# Fitting a nanobody to an acidic and hydrophobic site on a lipocalin

A surface that mixes carboxylates with oily side chains poses a chemical problem: a binder has to cover the hydrophobic groups without stripping water from charges that it cannot pair. The site considered here, on a lipocalin family protein from Flavobacteriaceae, is such a surface.

Target sequence: MKQIIIVLSAFILLSCNQNHKKEDLLGTWDIVSSIDIETGEVEEFPESDEELLAEFKSDSLYLIENSNPTNVFSWRINRDTLFLNEADTVYIKELTADKLVVEYDFIGMIRLELKKRKQ

Starting nanobody: QLQLVESGGGLVQAGGSLRLSCTASGRTGIMGWFRQGPGKEREFVASISGSGSYTYYADSVKGRFTISRDNAKNTLYLQMNSLKSEDTAVYYCAKIRFVANSFSPPDPSNYDVWGKGTRVTVSS

Predicted starting complex, target first:
Amino acid sequence: MKQIIIVLSAFILLSCNQNHKKEDLLGTWDIVSSIDIETGEVEEFPESDEELLAEFKSDSLYLIENSNPTNVFSWRINRDTLFLNEADTVYIKELTADKLVVEYDFIGMIRLELKKRKQ
Amino acid sequence: QLQLVESGGGLVQAGGSLRLSCTASGRTGIMGWFRQGPGKEREFVASISGSGSYTYYADSVKGRFTISRDNAKNTLYLQMNSLKSEDTAVYYCAKIRFVANSFSPPDPSNYDVWGKGTRVTVSS
């Protein structure tokens, strides 16, 4: 007598949280990796004396290399989208207390991973 | 450290063709070609995604130049056809910064590793 065992696998679809708050971005973030999404190739920053930072202030986002600002953007957020200088779009893929993952299109899709700086 | 070495430059008659190569000492993501003509500022020529699937060209070269890459060889190419005297320049390959300084592929501030260049002279 064959027993049919019905295994009901419920795959809980992981939906991205698209309601990010401006306050959760504020502060200084270390940029730790850049990924070409199409190939999966990863470029990582050494942690030593070279710093590559994104600093979110209330009205301005600063890109900083080795203590020198290299660019400044105005910024605002709408759901999962970060708008820079009211024109350029950056997609927030993950935002936690200490991790930020964004994607943007620059001749193909680039993913950046950032880690919150704690002091 | 990553190094980029261009080759394939030379003297060519107008209407001719030339193929430039750029060999990288390691893996690279987005790459571009720039050029600097006599008495001119460095200008954008073309760029290519890490996979090679996406390309972007300056209007002055569109339809005549083709950027491509062979990732197994860490080599970037620029096929230049229908050459004009205005194409006379030193040609540089360049690698994208980890974080783009702007969202404009032609902006040279987006590139942080540069080759030493290869000279192309187009005679009439």

All structures and outcomes here come from computer prediction, and none has been measured. Residues are numbered sequentially along each chain, without an antibody numbering scheme.

At the start, all three of the nanobody's binding loops, CDR1, CDR2 and CDR3, gather around the target loop bearing Phe106 and Ile107. CDR3 also reaches across the target's strands, and the target's Asp36, Glu38, Glu41, Glu43 and Glu65 supply negative charge. Each step mutates the template, meaning the best design so far, and is ranked against it.

## CDR3 and CDR2 around the target's hydrophobic loop

Step 1 is Ser102Thr, at a CDR3 serine that only grazes the target's Phe106. With this mutation, binding to the target would probably be improved, and the variant becomes the template. The threonine lightly touches the target's Asn71 and Phe106, while binder Gly50 loses a backbone hydrogen bond to target Asp36. These contacts do not explain the gain, though a branched side chain may steady the loop.

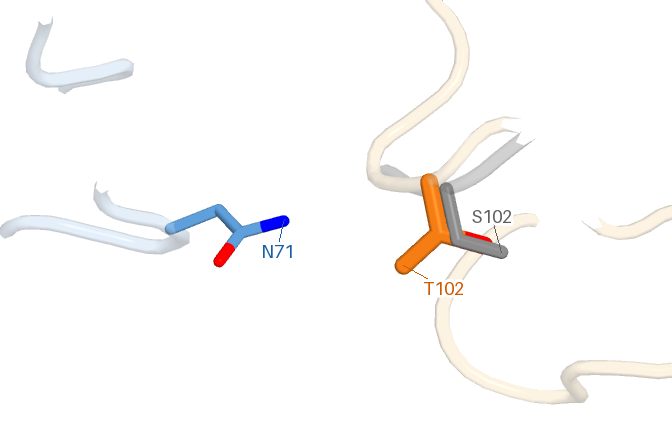
Ser102Thr is shown beside target Asn71, with the old side chain in gray, the new one in orange and the target in blue. In every panel, a dashed line is a polar contact in that particular model; the text follows the consensus of the predictions, so the two can differ.

Step 2 combines Ser49Gly and Tyr54Phe in CDR2. The serine rests against the target's Ile107, and the tyrosine against its Glu38, Ile107 and Gly108. The pair is flagged as probably far looser than the template, which is kept. The variant cannot be placed reliably on the target. Either lost hydroxyl, or the flexibility of glycine, could be responsible.

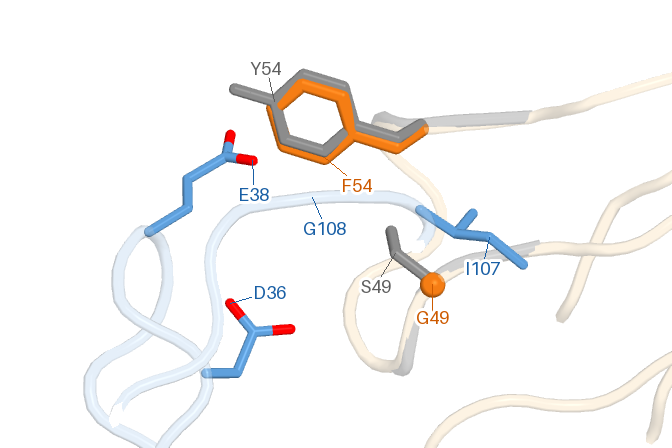
Ser49Gly and Tyr54Phe are overlaid on the template's pose, near target Asp36, Glu38, Ile107 and Gly108.

Step 3 is Tyr54Ser alone, replacing the ring that lies across the target's Glu38, Ile107 and Gly108. Compared with the template, it produces much looser predicted binding and is dropped. Ser54 reaches only Ile107 of the target. Elsewhere, binder Arg27 loses its salt bridge to target Glu41, and binder Phe98 leaves target Ile31 and Val32. A hydroxyl on a short side chain apparently cannot replace the ring's broad coverage.

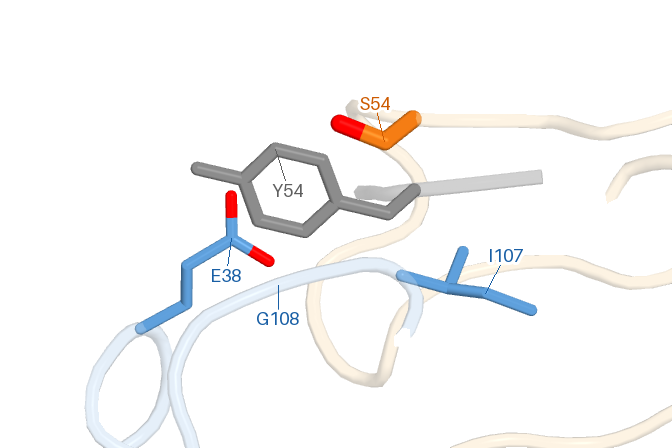
Tyr54Ser is shown with target Glu38, Ile107 and Gly108.

Step 4, Ile96Ala, shortens a CDR3 side chain that leans on the target's Phe106. After this mutation, the computed affinity is far lower, and the template stays. No dependable bound arrangement emerges. A single methyl group probably leaves the target's aromatic ring with too little support.

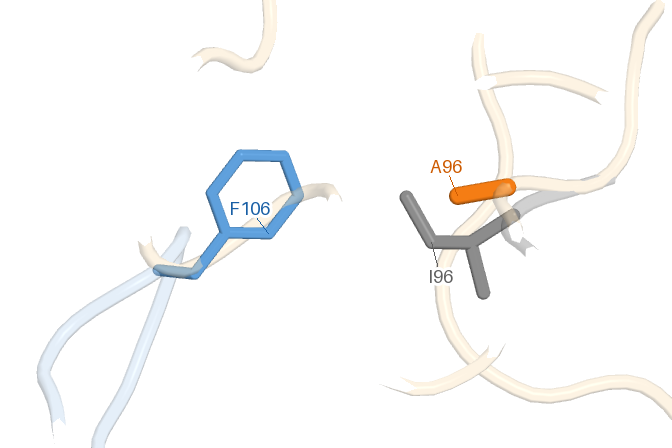
Ile96Ala is overlaid on the template's pose beside target Phe106.

## Polar contacts and the neighbors of target Phe106

Step 5 pairs Ser51Gly with Asn101Thr. Binder Ser51 brushes the target's Asp36, Glu38 and Thr39. Binder Asn101 sits against target Thr70, hydrogen bonds to its side chain and backbone, and makes a backbone hydrogen bond to target Asn71. With both mutations, binding would probably be about the same, so the template is unchanged.

Thr101 keeps the bond to target Asn71 but gives up those to Thr70. Binder Gly51 and Ser53 gain backbone hydrogen bonds to target Glu38, while binder Phe98 loses contact with target Val32 and Glu44. The gains and losses may cancel, or these contacts may simply count for little.

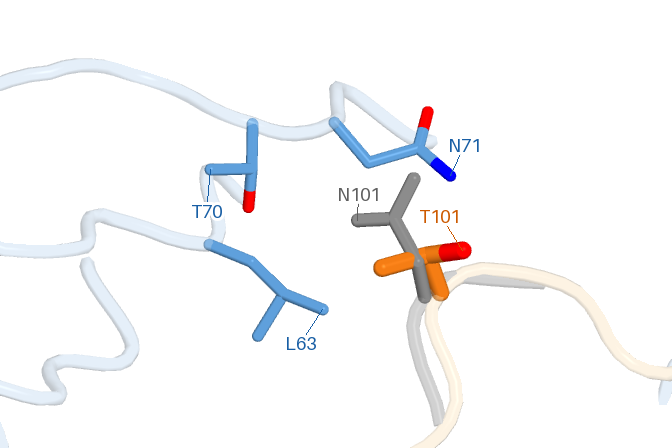
Asn101Thr is shown with target Leu63, Thr70 and Asn71.

Step 6, Asn101Gly, removes the side chain from the same residue, the partner of the target's Thr70 and Asn71. This variant is flagged as probably much looser than the template and is set aside. Its position on the target is uncertain. Since threonine is tolerated in step 5 without the Thr70 bonds, the likelier cause is that glycine makes this part of CDR3 too flexible.

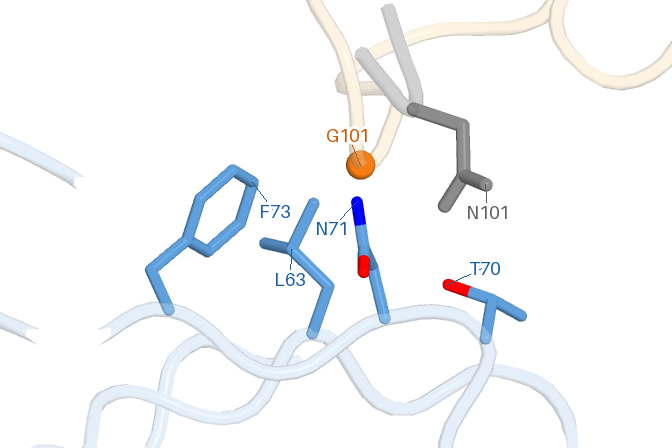
Asn101Gly is overlaid on the template's pose, near target Leu63, Thr70, Asn71 and Phe73.

Step 7, Ile96Leu, exchanges the isoleucine against the target's Phe106 for its isomer. Relative to the template, it produces far looser modelled binding, so isoleucine stays. The prediction yields no trustworthy contacts. Alanine and leucine both fare badly on this template, suggesting that the position depends on isoleucine's shape, with its branch next to the backbone, as well as on hydrophobicity.

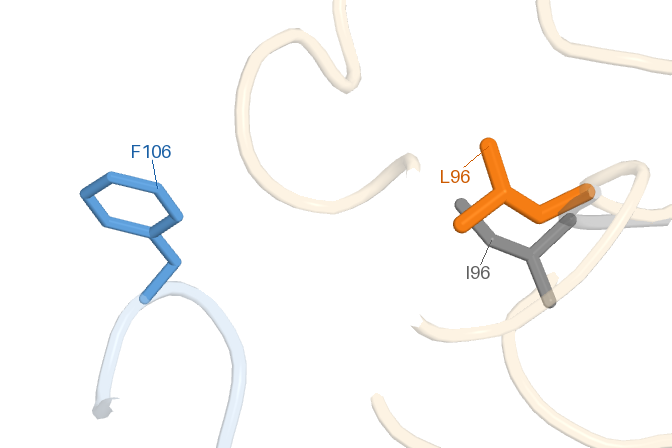
Ile96Leu is shown beside target Phe106.

Step 8 is Thr102His, where the threonine makes only glancing contact with the target's Asn71 and Phe106. After the mutation, the expected affinity is much lower, and threonine is retained. The complex has no well-defined arrangement. Serine and threonine both fit here, so an imidazole ring may be too large for the space or the loop's shape.

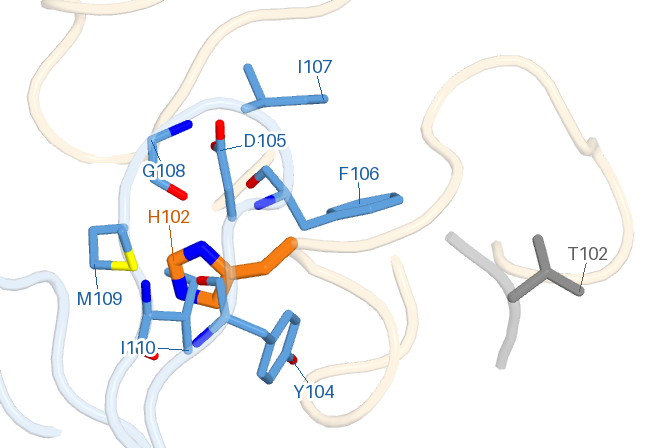
Thr102His is overlaid on the template's pose beside the target segment from Tyr104 to Ile110.

Step 9 brings together Ser47Leu and Gly50Arg. Binder Ser47 just reaches target Ile107, and binder Gly50 just reaches target Asp36. If both were adopted, binding would probably be severely compromised, so neither is kept. The binder finds no convincing placement. Arginine near an aspartate might suggest a salt bridge, but both mutations add bulk, and either could crowd the interface or distort CDR2.

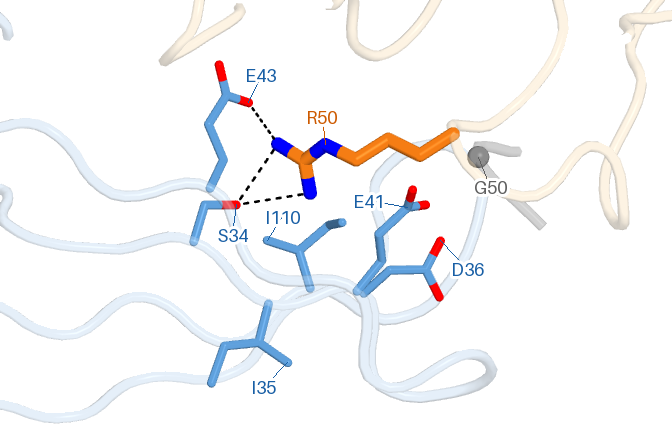
Gly50Arg is shown with target Ser34, Ile35, Asp36, Glu41, Glu43 and Ile110.

Step 10, Ala100Leu, enlarges a CDR3 residue whose methyl group meets the target's Phe106. It is flagged as probably far looser than the template and is not carried forward. The modelled complex is too uncertain to supply new contacts. A plausible reading is that CDR3 lies too close to the target here to admit leucine.

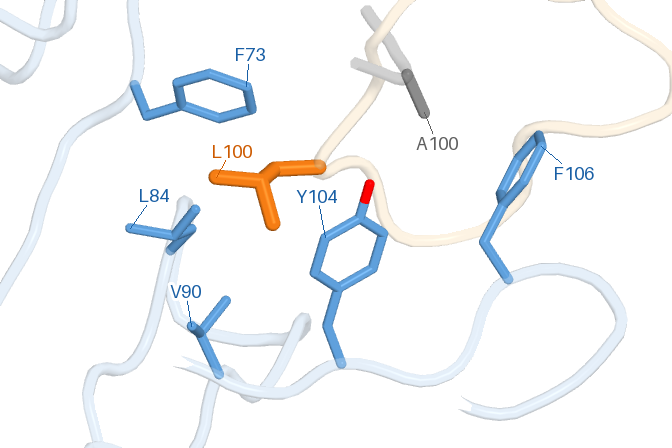
Ala100Leu is overlaid on the template's pose among target Phe73, Leu84, Val90, Tyr104 and Phe106.

Step 11 is Asn110Tyr, at another binder residue that lies against the target's Phe106. Compared with the template, it produces much weaker predicted binding, and asparagine remains. No reliable binding geometry is found. Aromatic rings stack only when spacing and angle allow, and tyrosine may instead disturb the binder residues already surrounding the target's ring.

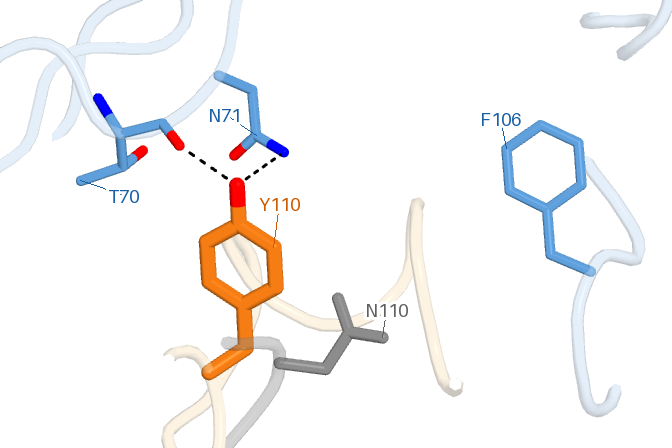
Asn110Tyr is shown with target Thr70, Asn71 and Phe106.

Step 12, Ala100Phe, puts an aromatic ring on the alanine that touches the target's Phe106. After this change, the computed affinity is far lower, and the template holds. Again the binder cannot be positioned with confidence. An aliphatic and an aromatic replacement share this result, which points to size as the likely limit.

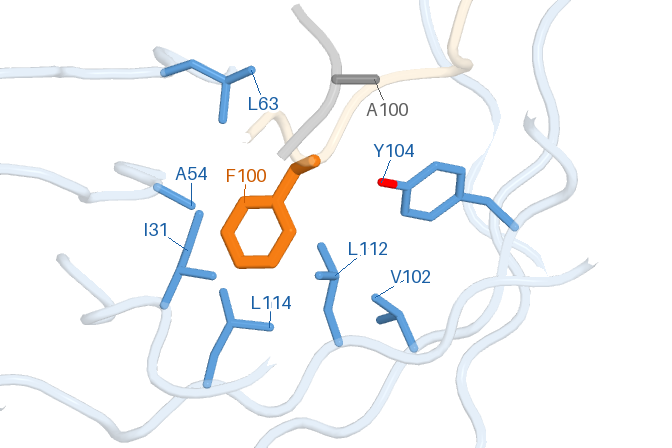
Ala100Phe is overlaid on the template's pose among target residues including Ile31, Leu63, Tyr104 and Leu112.

## Where the acidic strands meet the hydrophobic loop

Step 13 combines Ile30Lys in CDR1 with Phe98Leu in CDR3. The isoleucine contacts the target's Phe106 and Ile107. The phenylalanine spreads over the target's strands, touching Ile31 through Ser34, Glu43 through Phe45, and Leu52. With these mutations, binding would probably be improved, and both enter the template.

Lys30 forms a salt bridge with target Asp36, hydrogen bonds to the backbone of target Ile107, and lies along the target's Phe106, Ile107, Gly108 and Ile110. Leu98 has a smaller footprint than the ring, touching target Glu41 and Glu43, with a backbone hydrogen bond to target Ser34. Binder Gly29 and Ser51 gain backbone hydrogen bonds to target Glu41 and Glu38 respectively, and binder Val99 reaches target Phe45. Binder Arg27 loses its salt bridge to target Glu41.

Lysine seems suited to this boundary because its methylene chain can cover hydrophobic groups while its tip pairs with a carboxylate. This step alone, however, cannot divide the credit between the mutations.

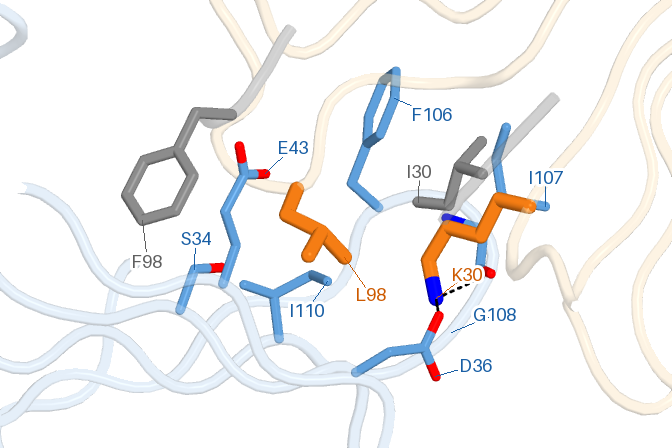
Ile30Lys and Phe98Leu are shown with target residues including Ser34, Asp36, Glu43, Phe106 and Ile107.

Step 14 is Pro105Leu, at a CDR3 proline resting on the target's Phe106 and Ile107. It is flagged as probably tighter than the template and takes its place. Leucine touches the same target residues, while binder Tyr54 loses contact with target Gly108. No new partner explains the gain, but leucine may fit the hydrophobic pair more closely or relieve proline's constraint on the backbone.

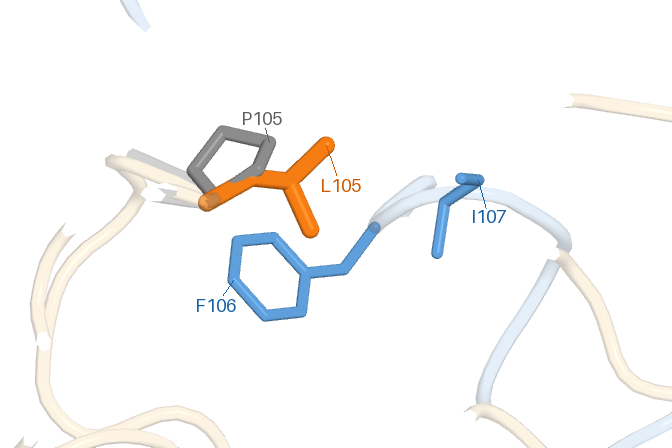
Pro105Leu is shown with target Phe106 and Ile107.

Step 15 applies Ile96Ala together with Leu105Pro. Both outgoing side chains contact the target's Phe106, and the leucine also meets its Ile107. Compared with the template, the pair produces looser predicted binding and is discarded. Pro105 keeps both partners, but Ala96 scarcely reaches target Phe106. Binder Tyr54 regains target Gly108, and binder Gly50 loses a backbone hydrogen bond to target Glu38.

Undoing step 14 could by itself explain a decline, so alanine's share is unclear. Unlike in step 4, the alanine variant keeps a defined position, perhaps because the mutations of step 13 help to hold it.

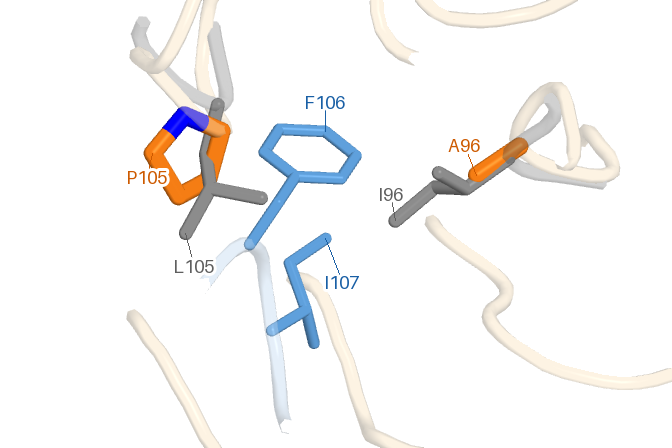
Ile96Ala and Leu105Pro are shown with target Phe106 and Ile107.

Step 16, Lys30Ile, replaces the lysine that links the target's Asp36 to its hydrophobic loop, leaving binder Leu98 in place. After this mutation, the predicted affinity is far lower, so lysine stays. Isoleucine contacts only Ile107 of the target, with neither the salt bridge nor the hydrogen bond, and binder Ser49 loses its own contact with that residue. This isolates position 30 and suggests that lysine contributes much to step 13. The effect of Phe98Leu alone remains untested.

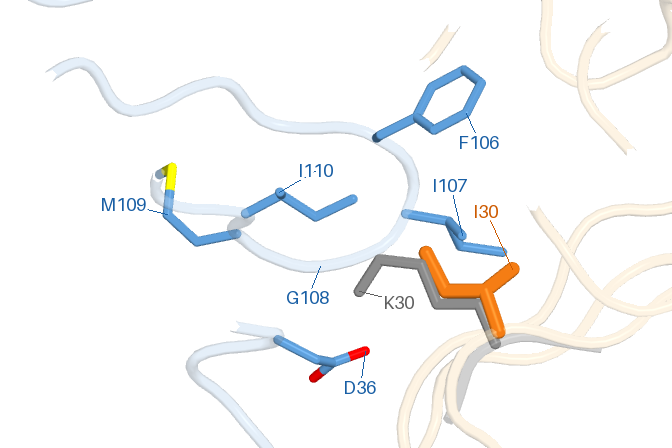
Lys30Ile is shown with target Asp36 and the target segment from Phe106 to Ile110.

## The hydrophobic patch on the strands

Step 17 is Val99Tyr, at a CDR3 valine nestled among the target's Ile31, Phe45, Leu52 and Leu112. With tyrosine here, binding would probably be compromised, and the template keeps valine. Tyr99 retains all those partners and adds target Leu63, while binder Gly50 loses its backbone hydrogen bond to target Glu38. Touching more residues need not mean fitting better: the ring may shift the binder, or its hydroxyl may be costly to bury.

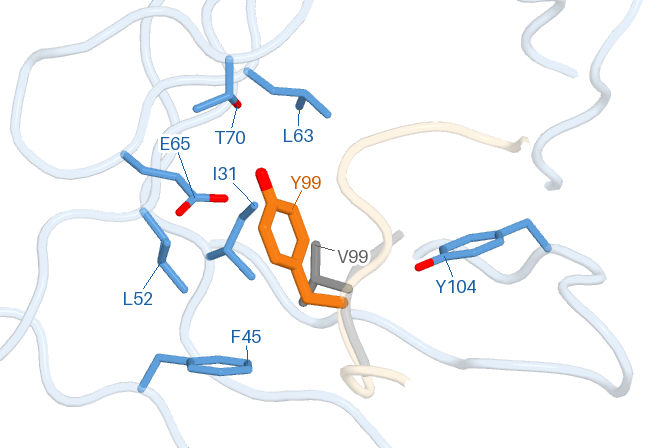
Val99Tyr is shown among target residues including Ile31, Phe45, Leu52 and Leu63.

## The interface as a whole

The best design in the series is the template from step 14, carrying Ile30Lys, Phe98Leu, Ser102Thr and Pro105Leu. It ranks far above the start, and its interface is predicted with confidence.

Final nanobody: QLQLVESGGGLVQAGGSLRLSCTASGRTGKMGWFRQGPGKEREFVASISGSGSYTYYADSVKGRFTISRDNAKNTLYLQMNSLKSEDTAVYYCAKIRLVANTFSLPDPSNYDVWGKGTRVTVSS

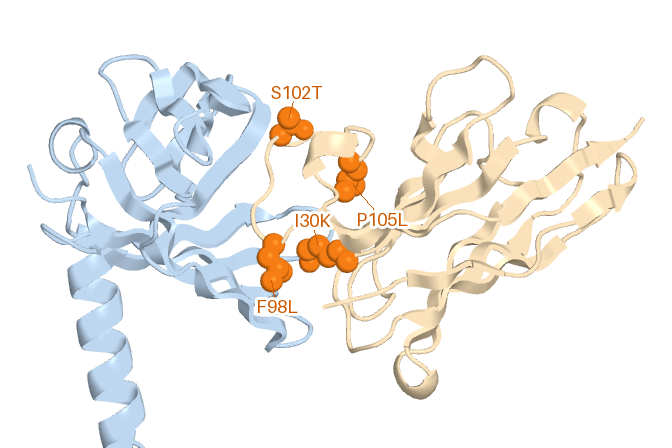
The whole final complex is shown with the target in pale blue, the binder in pale orange and the side chains that differ from the start as orange spheres.

The predictions favor a binder that surrounds the target's Phe106 and Ile107 while pairing with the acids next to them. The clearest example is lysine at binder position 30, which serves both the loop and target Asp36. Around it, the favored binder residues are tyrosine at 54, isoleucine at 96 and leucine over proline at 105, with small CDR2 residues hydrogen bonding to target Glu38.

On the strands, compact hydrophobic valine is preferred to tyrosine at binder position 99, and leucine is accommodated at 98. Binder Phe103 lies against target Phe73, Leu84, Asp88 and Tyr104, while binder Lys95 and Arg97 pair with target Glu41 and Glu65, although no step tests these positions.

The rest of CDR3 does best in the predictions with modest side chains: alanine at 100, asparagine or possibly threonine at 101, threonine at 102 and asparagine at 110. The changes to avoid are bulk at 100, 102 or 110, glycine at 101, shortening or reshaping Ile96, and removing the ring at 54. The pairs Ser49Gly with Tyr54Phe and Ser47Leu with Gly50Arg are also disfavored, though the responsible member of each is unknown.